Side-chain swaps in an antibody Fv against a Thermoplasmatales protein

The target is a polymerase nucleotidyl transferase domain-containing protein from unclassified Thermoplasmatales.

Target sequence: MELIVKRAIRRKWVFENLQDHLRNIKAVALKLDESAKVFIFGSVAKSGYLLSSDIDILIVTDIAPEVVISSLWKEGFSDPFEFHVRNKQFAELYRKEYGLTEV

Starting Fv, numbered sequentially along each chain: VH: EVQLQQSGAEIVRSGASVKLSCAASGFDLTDYNIHWVKQRPEQGLEWIGWIRDRRGATAYAPKFQGKATMTADTSSNTAYLQLSRLTSEDTAVYFCNGIMYEDGGILFDYWGQGTTLTVSS VL: DVLMTQTPLSLPVSLGDQASISCRSSQSLLSSNGNTYLEWYLQKPGQSPKLLIYKVSNRFSGVPDRFSGSGSGTDFTLKISRVEAEDLGVYYCFQDSYLPATFGGGTKLEIK

Every structure and every effect on binding described here comes from computation, not experiment.

Q: Heavy-chain Asp31 in CDR-H1 forms a salt bridge with target Arg7 but lies near the like-charged target Asp79. Heavy-chain Arg52 in CDR-H2 rests against target Trp73. What do D31V and R52F do together?

A: They are predicted to boost binding, and this variant becomes the running best. Val31 meets target Arg10, while Phe52 contacts target Ile69, Trp73 and Ser78. Heavy-chain Ala59 loses contact with target Glu66, and light-chain Tyr37 loses its hydrogen bond to target Glu75. Reduced repulsion, broader nonpolar packing or both may outweigh these losses.

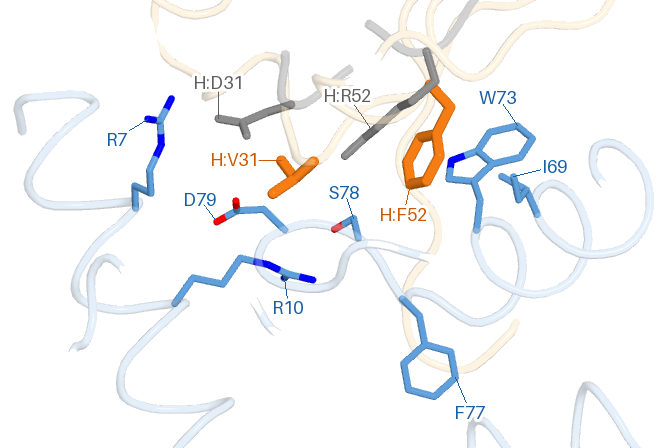
Heavy-chain D31V and R52F near target Arg7, Arg10, Ile69 and Trp73, with old side chains gray, new ones orange and target residues blue. Only one of the repeated predictions is pictured each time, with dashes for its possible hydrogen bonds; some don't hold up in repeat predictions, and the text doesn't count them.

Q: Heavy-chain Arg54 in CDR-H2 forms salt bridges with target Asp54 and Asp79, close to target Arg7 and Arg11. Light-chain Tyr37 in CDR-L1 leans on target Lys74. How do R54K and Y37R fare?

A: Predicted binding is far weaker, so neither is kept. No reliable binding position emerges. Lysine may not span both aspartates as arginine does, and Arg37 may repel target Lys74.

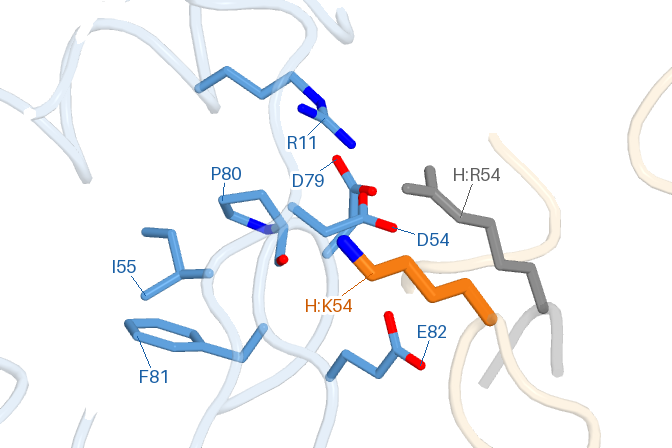
Heavy-chain R54K, overlaid on the earlier pose, near target Asp54, Asp79 and Glu82.

Q: In CDR-H1, heavy-chain Thr30 touches target Asp79 and heavy-chain Val31 touches target Arg10. What follows from T30D and V31E?

A: The variant is much less likely to bind, by the model, and is dropped. Its placement is uncertain, but adding carboxylates near target Asp79 plausibly creates repulsion.

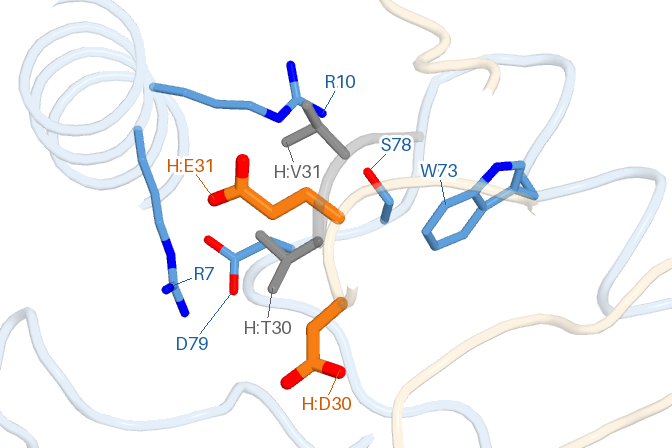
Heavy-chain T30D and V31E near target Arg7, Arg10 and Asp79.

Q: Heavy-chain Thr58 in CDR-H2 grazes target Glu66, and light-chain Asn33 in CDR-L1 just reaches target Lys31 and Ser71. What happens with T58N and N33L?

A: The pair is predicted to diminish binding sharply, and the running best stands. The complex is too uncertain to show new contacts, and the faint original ones neither explain the loss nor identify the swap responsible.

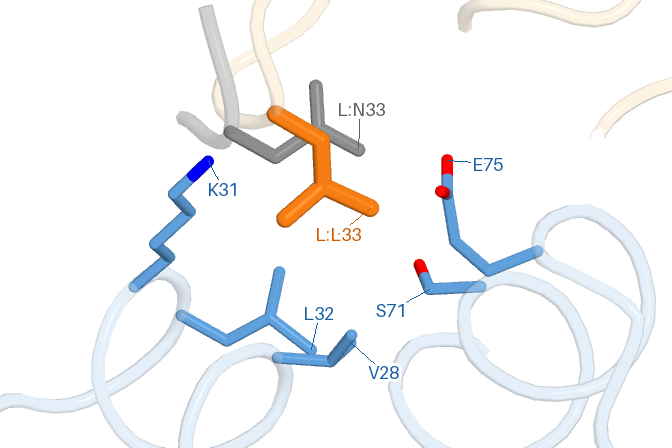
Light-chain N33L near target Val28, Lys31, Leu32 and Ser71.

Q: Heavy-chain Phe52 sits against target Ile69, Trp73 and Ser78, while light-chain Ser97 in CDR-L3 brushes target Lys74. What is the effect of F52S and S97P?

A: This variant is expected to be a far weaker binder and is set aside, with no settled pose. Serine probably leaves a gap where the ring lay, and proline could distort the loop beside light-chain Asp96, which holds target Lys74.

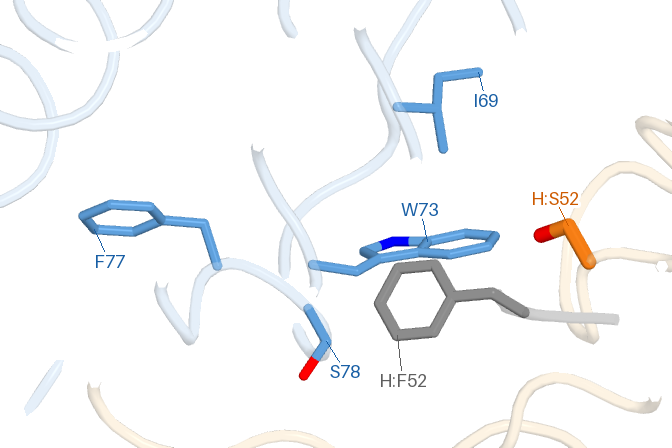
Heavy-chain F52S near target Ile69, Trp73 and Ser78.

Q: Heavy-chain Leu107 in CDR-H3 has no lasting contact with the target. What does L107Y do alone?

A: Predicted binding is stronger, and the swap joins the running best. Tyr107 also lacks a steady target contact here, but a hydrogen bond appears between the backbones of heavy-chain Thr30 and target Asp79. The benefit may be indirect, perhaps through a shift in the loops.

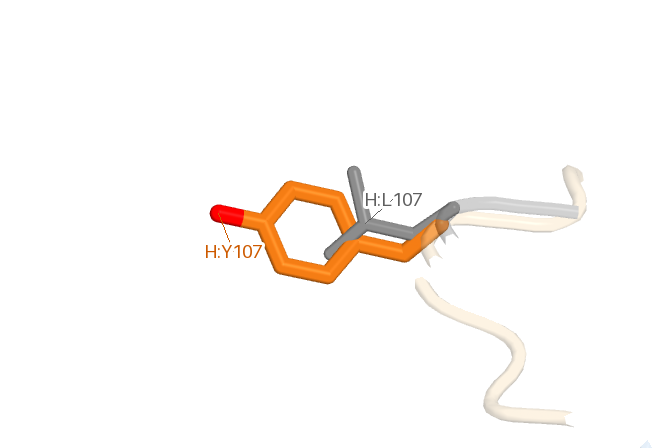
Heavy-chain L107Y, with no target residue close enough to draw.

Q: Heavy-chain Arg55 in CDR-H2 lies along target Glu82 and His84, with a salt bridge to the first and a hydrogen bond to the second. Light-chain Asp96 in CDR-L3 holds target Lys74 through packing, a salt bridge and a backbone hydrogen bond. How do R55N and D96N fare?

A: By the model, the variant is far less likely to bind, and it is discarded. It cannot be placed reliably. Neutral asparagine can form neither salt bridge, which may account for the loss.

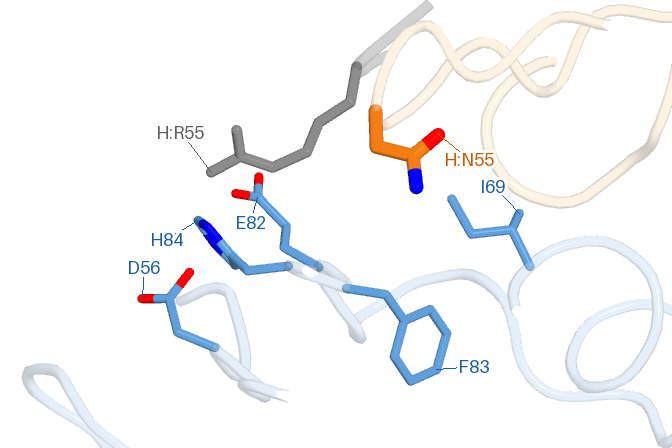
Heavy-chain R55N, overlaid on the earlier pose, near target Glu82, Phe83 and His84.

Q: Heavy-chain Gly104 in CDR-H3 and light-chain Ser97 both skim target Lys74. What comes of G104D and S97N?

A: They are predicted to diminish binding greatly and are not kept. The binding geometry is unresolved. Although aspartate could attract target Lys74, it might also repel target Glu75 or strain a loop that needs glycine. Asn97 may contribute too.

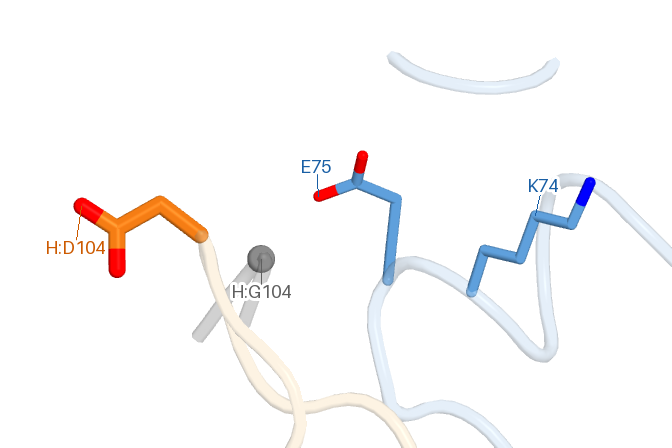
Heavy-chain G104D, overlaid on the earlier pose, near target Lys74 and Glu75.

Q: Heavy-chain Tyr101 in CDR-H3 presses against target Trp73 and Lys74, and heavy-chain Gly104 lightly touches that lysine. What about Y101E and G104F?

A: Predicted binding is much weaker, leaving the running best unchanged. No dependable complex results. Glutamate likely forfeits the aromatic packing, while phenylalanine may crowd the space around position 104.

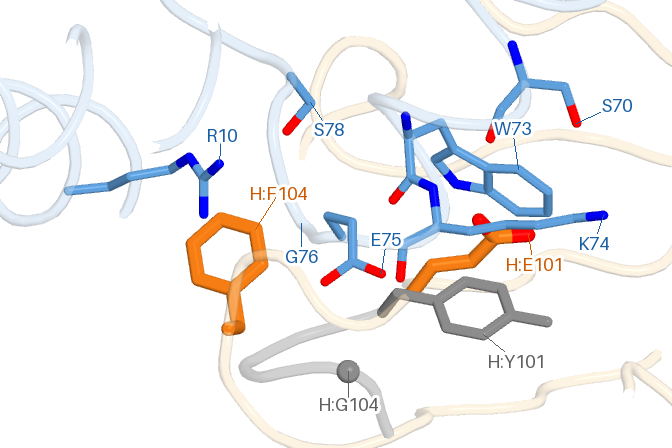
Heavy-chain Y101E and G104F, overlaid on the earlier pose, near target Trp73, Lys74 and Glu75.

Q: Heavy-chain Phe52 contacts target Ile69, Trp73 and Ser78, and light-chain Asn33 now rests on target Lys31. What do F52W and N33L do?

A: The variant is expected to be a stronger binder and becomes the running best. Trp52 keeps target Ile69 and Trp73 and trades Ser78 for Phe83, while Leu33 nestles among target Val28, Lys31, Leu32 and Ser71. Heavy-chain Asn33 gains a hydrogen bond to target Trp73, though heavy-chain Ile99 loses contact with that ring. Heavy-chain Ala59 regains target Glu66, and light-chain Tyr37 again hydrogen-bonds to target Glu75.

Both swaps plausibly bury more hydrophobic surface, and neither earns sole credit. Since leucine is accommodated here, the earlier loss with N33L may stem from heavy-chain T58N or from that combination.

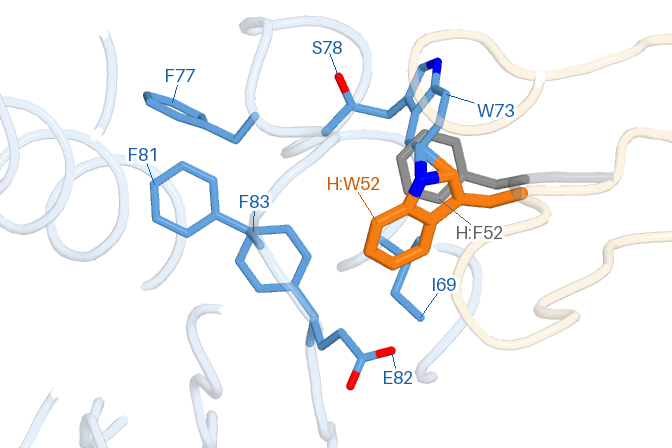
Heavy-chain F52W near target Ile69, Trp73 and Phe83.

Q: Heavy-chain Asp28 in CDR-H1 forms a salt bridge with target Arg7. Light-chain Tyr37 touches target Lys74 and hydrogen-bonds to target Glu75. What results from D28W and Y37I?

A: The variant is much less likely to bind, by the model, and is dropped. Its orientation is unclear. Tryptophan cannot keep the salt bridge, nor isoleucine the hydrogen bond, and either loss could matter.

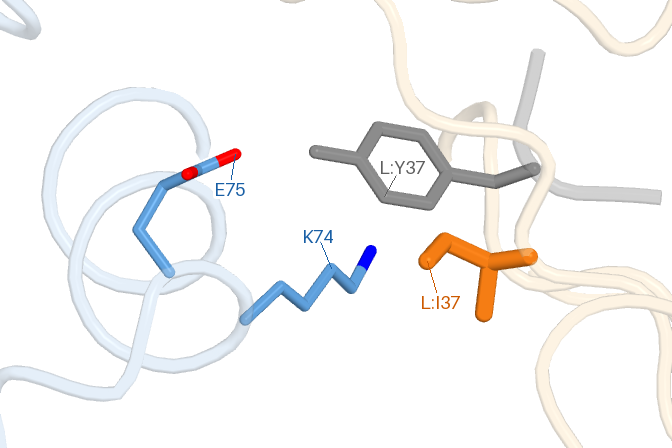
Light-chain Y37I near target Lys74 and Glu75.

Q: Heavy-chain Asn33 in CDR-H1 lies against target Trp73 and hydrogen-bonds to it. How does N33D alone fare?

A: It is predicted to diminish binding steeply and is rejected, with no trustworthy pose. Aspartate nearly matches asparagine in shape, so the likely cost is burying a charge beside the target's indole ring or losing the amide's hydrogen-bond donor.

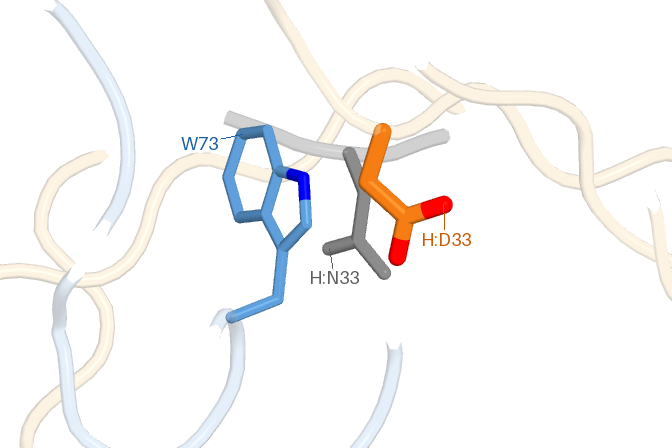
Heavy-chain N33D beside target Trp73.

Q: Heavy-chain Arg54 pairs with target Asp54 and Asp79, yet sits near the positive target Arg7 and Arg11. What does the charge reversal R54E do?

A: Predicted binding is far weaker, so arginine stays. The model finds no convincing arrangement. Repulsion from the aspartates probably outweighs any attraction to the arginines, suggesting that a residue's direct partners can matter more than other nearby charges.

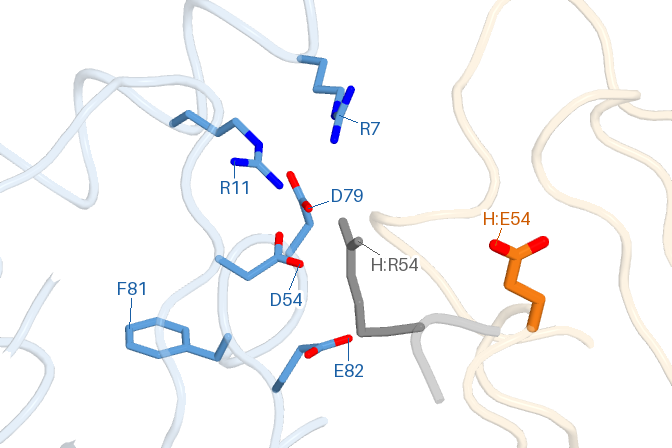
Heavy-chain R54E, overlaid on the earlier pose, near target Arg7, Arg11, Asp54 and Asp79.

Q: Heavy-chain Arg55 now contacts target Glu82 and His84, hydrogen-bonds to the backbone of target Phe83 and lies near target Arg86. Light-chain Leu99 in CDR-L3 touches target Glu66 and Val67. What follows from R55Y and L99Y?

A: The variant is expected to be a much weaker binder and is not carried forward. Its contacts cannot be assigned reliably. A rigid ring may not reproduce arginine's polar reach or fit the space that leucine fills.

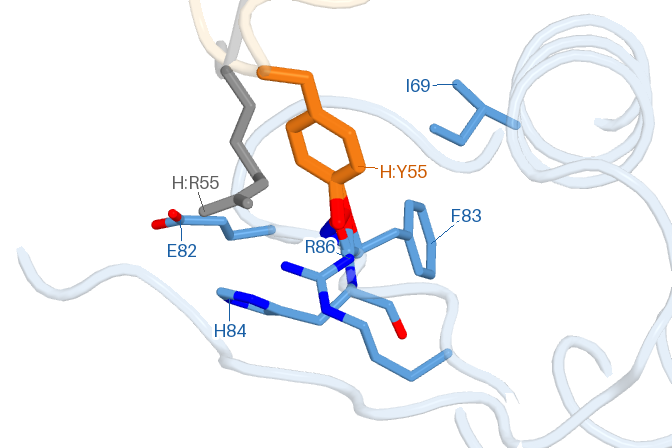
Heavy-chain R55Y near target Glu82, Phe83, His84 and Arg86.

Q: Heavy-chain Phe27 in CDR-H1 grazes target Leu3 and Lys6, and heavy-chain Tyr101 lies against target Trp73 and Lys74. What happens with F27Y and Y101W?

A: The variant is more likely to bind, by the model, and both swaps enter the running best. Tyr27 only brushes target Leu3, Trp101 keeps the same partners, and heavy-chain Asn33 loses its hydrogen bond to target Trp73. The larger ring at 101 may cover the target helix more fully, but the contacts do not establish which swap helps.

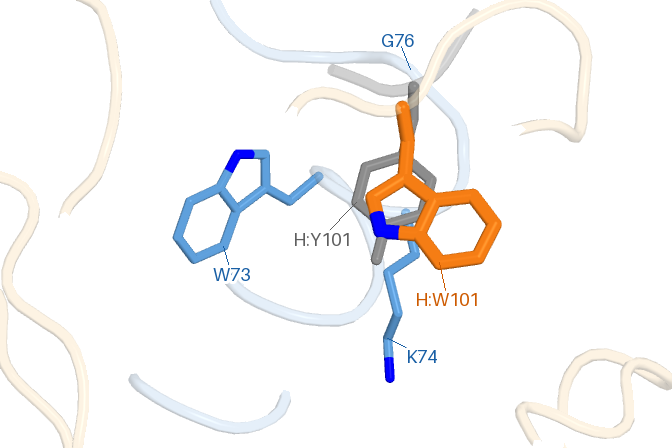
Heavy-chain Y101W near target Trp73, Lys74 and Gly76.

Q: Heavy-chain Arg54 bridges target Asp54 and Asp79 and touches target Glu82, while light-chain Leu99 meets target Glu66 and Val67. How do R54Y and L99M fare?

A: They are predicted to diminish binding severely, and the running best holds. No clear pose emerges. Losing arginine's salt bridges fits the other swaps at position 54, although methionine may share the blame.

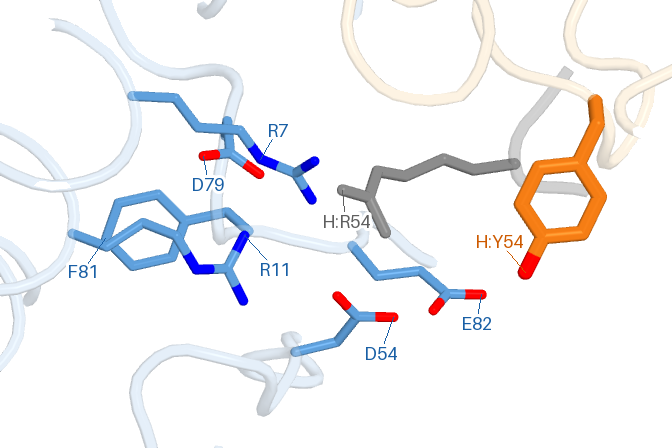
Heavy-chain R54Y, overlaid on the earlier pose, near target Asp54, Asp79 and Glu82.

Q: Light-chain Leu33 contacts target Val28, Lys31, Leu32, Ser71 and Glu75. Light-chain Asp96 makes a salt bridge and a backbone hydrogen bond to target Lys74. What do L33M and D96F do?

A: Predicted binding is far weaker, and neither is kept. Met33 retains every partner except target Ser71. Phe96 keeps the backbone bond and lies against target Lys74, but the salt bridge is gone. Heavy-chain Trp50 also loses target Glu66, and light-chain Leu99 loses target Val67. The missing charge pair is a plausible cause, though it is not tested alone.

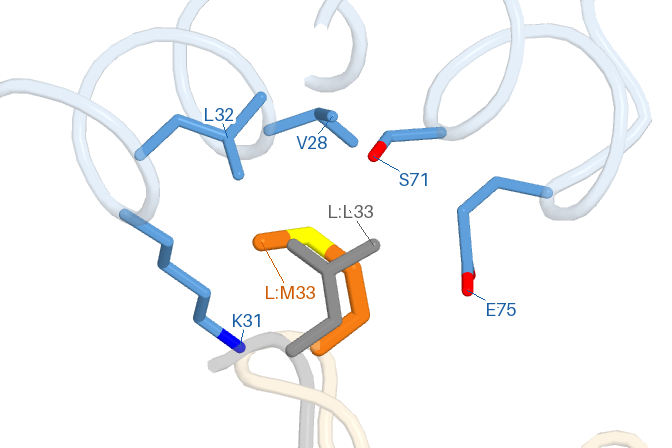
Light-chain L33M near target Val28, Lys31, Leu32, Ser71 and Glu75.

The overall best design carries heavy-chain F27Y, D31V, R52W, Y101W and L107Y, plus light-chain N33L. It is expected to be a far stronger binder than the start, and its interface is modelled with confidence.

Final sequence: VH: EVQLQQSGAEIVRSGASVKLSCAASGYDLTVYNIHWVKQRPEQGLEWIGWIWDRRGATAYAPKFQGKATMTADTSSNTAYLQLSRLTSEDTAVYFCNGIMWEDGGIYFDYWGQGTTLTVSS VL: DVLMTQTPLSLPVSLGDQASISCRSSQSLLSSLGNTYLEWYLQKPGQSPKLLIYKVSNRFSGVPDRFSGSGSGTDFTLKISRVEAEDLGVYYCFQDSYLPATFGGGTKLEIK

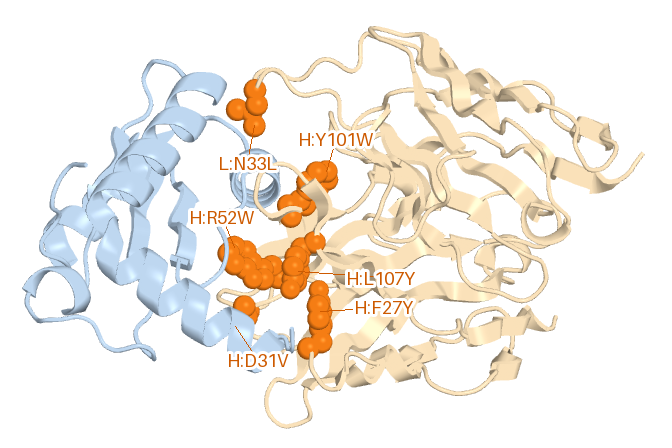
The whole final complex, with the target pale blue, the binder pale orange and side chains that differ from the start as orange spheres.

The predictions favor large aromatic side chains around the target helix bearing Ile69, Trp73 and Lys74. Heavy-chain Trp50, Trp52 and Trp101 supply them, with neutral heavy-chain Asn33 alongside. Light-chain Leu33 extends the nonpolar packing to target Val28 and Leu32, and light-chain Leu99 to target Val67. In the final model, heavy-chain Tyr107 also reaches target Lys6, while heavy-chain Val2 and Phe108 cover target Leu3.

Around this core, the predictions favor matched charges and hydrogen bonds. Heavy-chain Arg54 pairs with target Asp54 and Asp79, heavy-chain Arg55 with target Glu82, heavy-chain Asp28 with target Arg7, and heavy-chain Glu102 with target Lys6 and Arg10. Light-chain Asp96 holds target Lys74, and light-chain Asn35 and Tyr37 hydrogen-bond to target Glu75.

The predictions most clearly disfavor negative charge at heavy-chain 33 and 54. Paired swaps argue more tentatively against acids at heavy-chain 30 and 31, removing the rings at heavy-chain 52 and 101, replacing heavy-chain Gly104, and giving up the polar contacts of heavy-chain Asp28, Arg54 and Arg55 or light-chain Tyr37 and Asp96.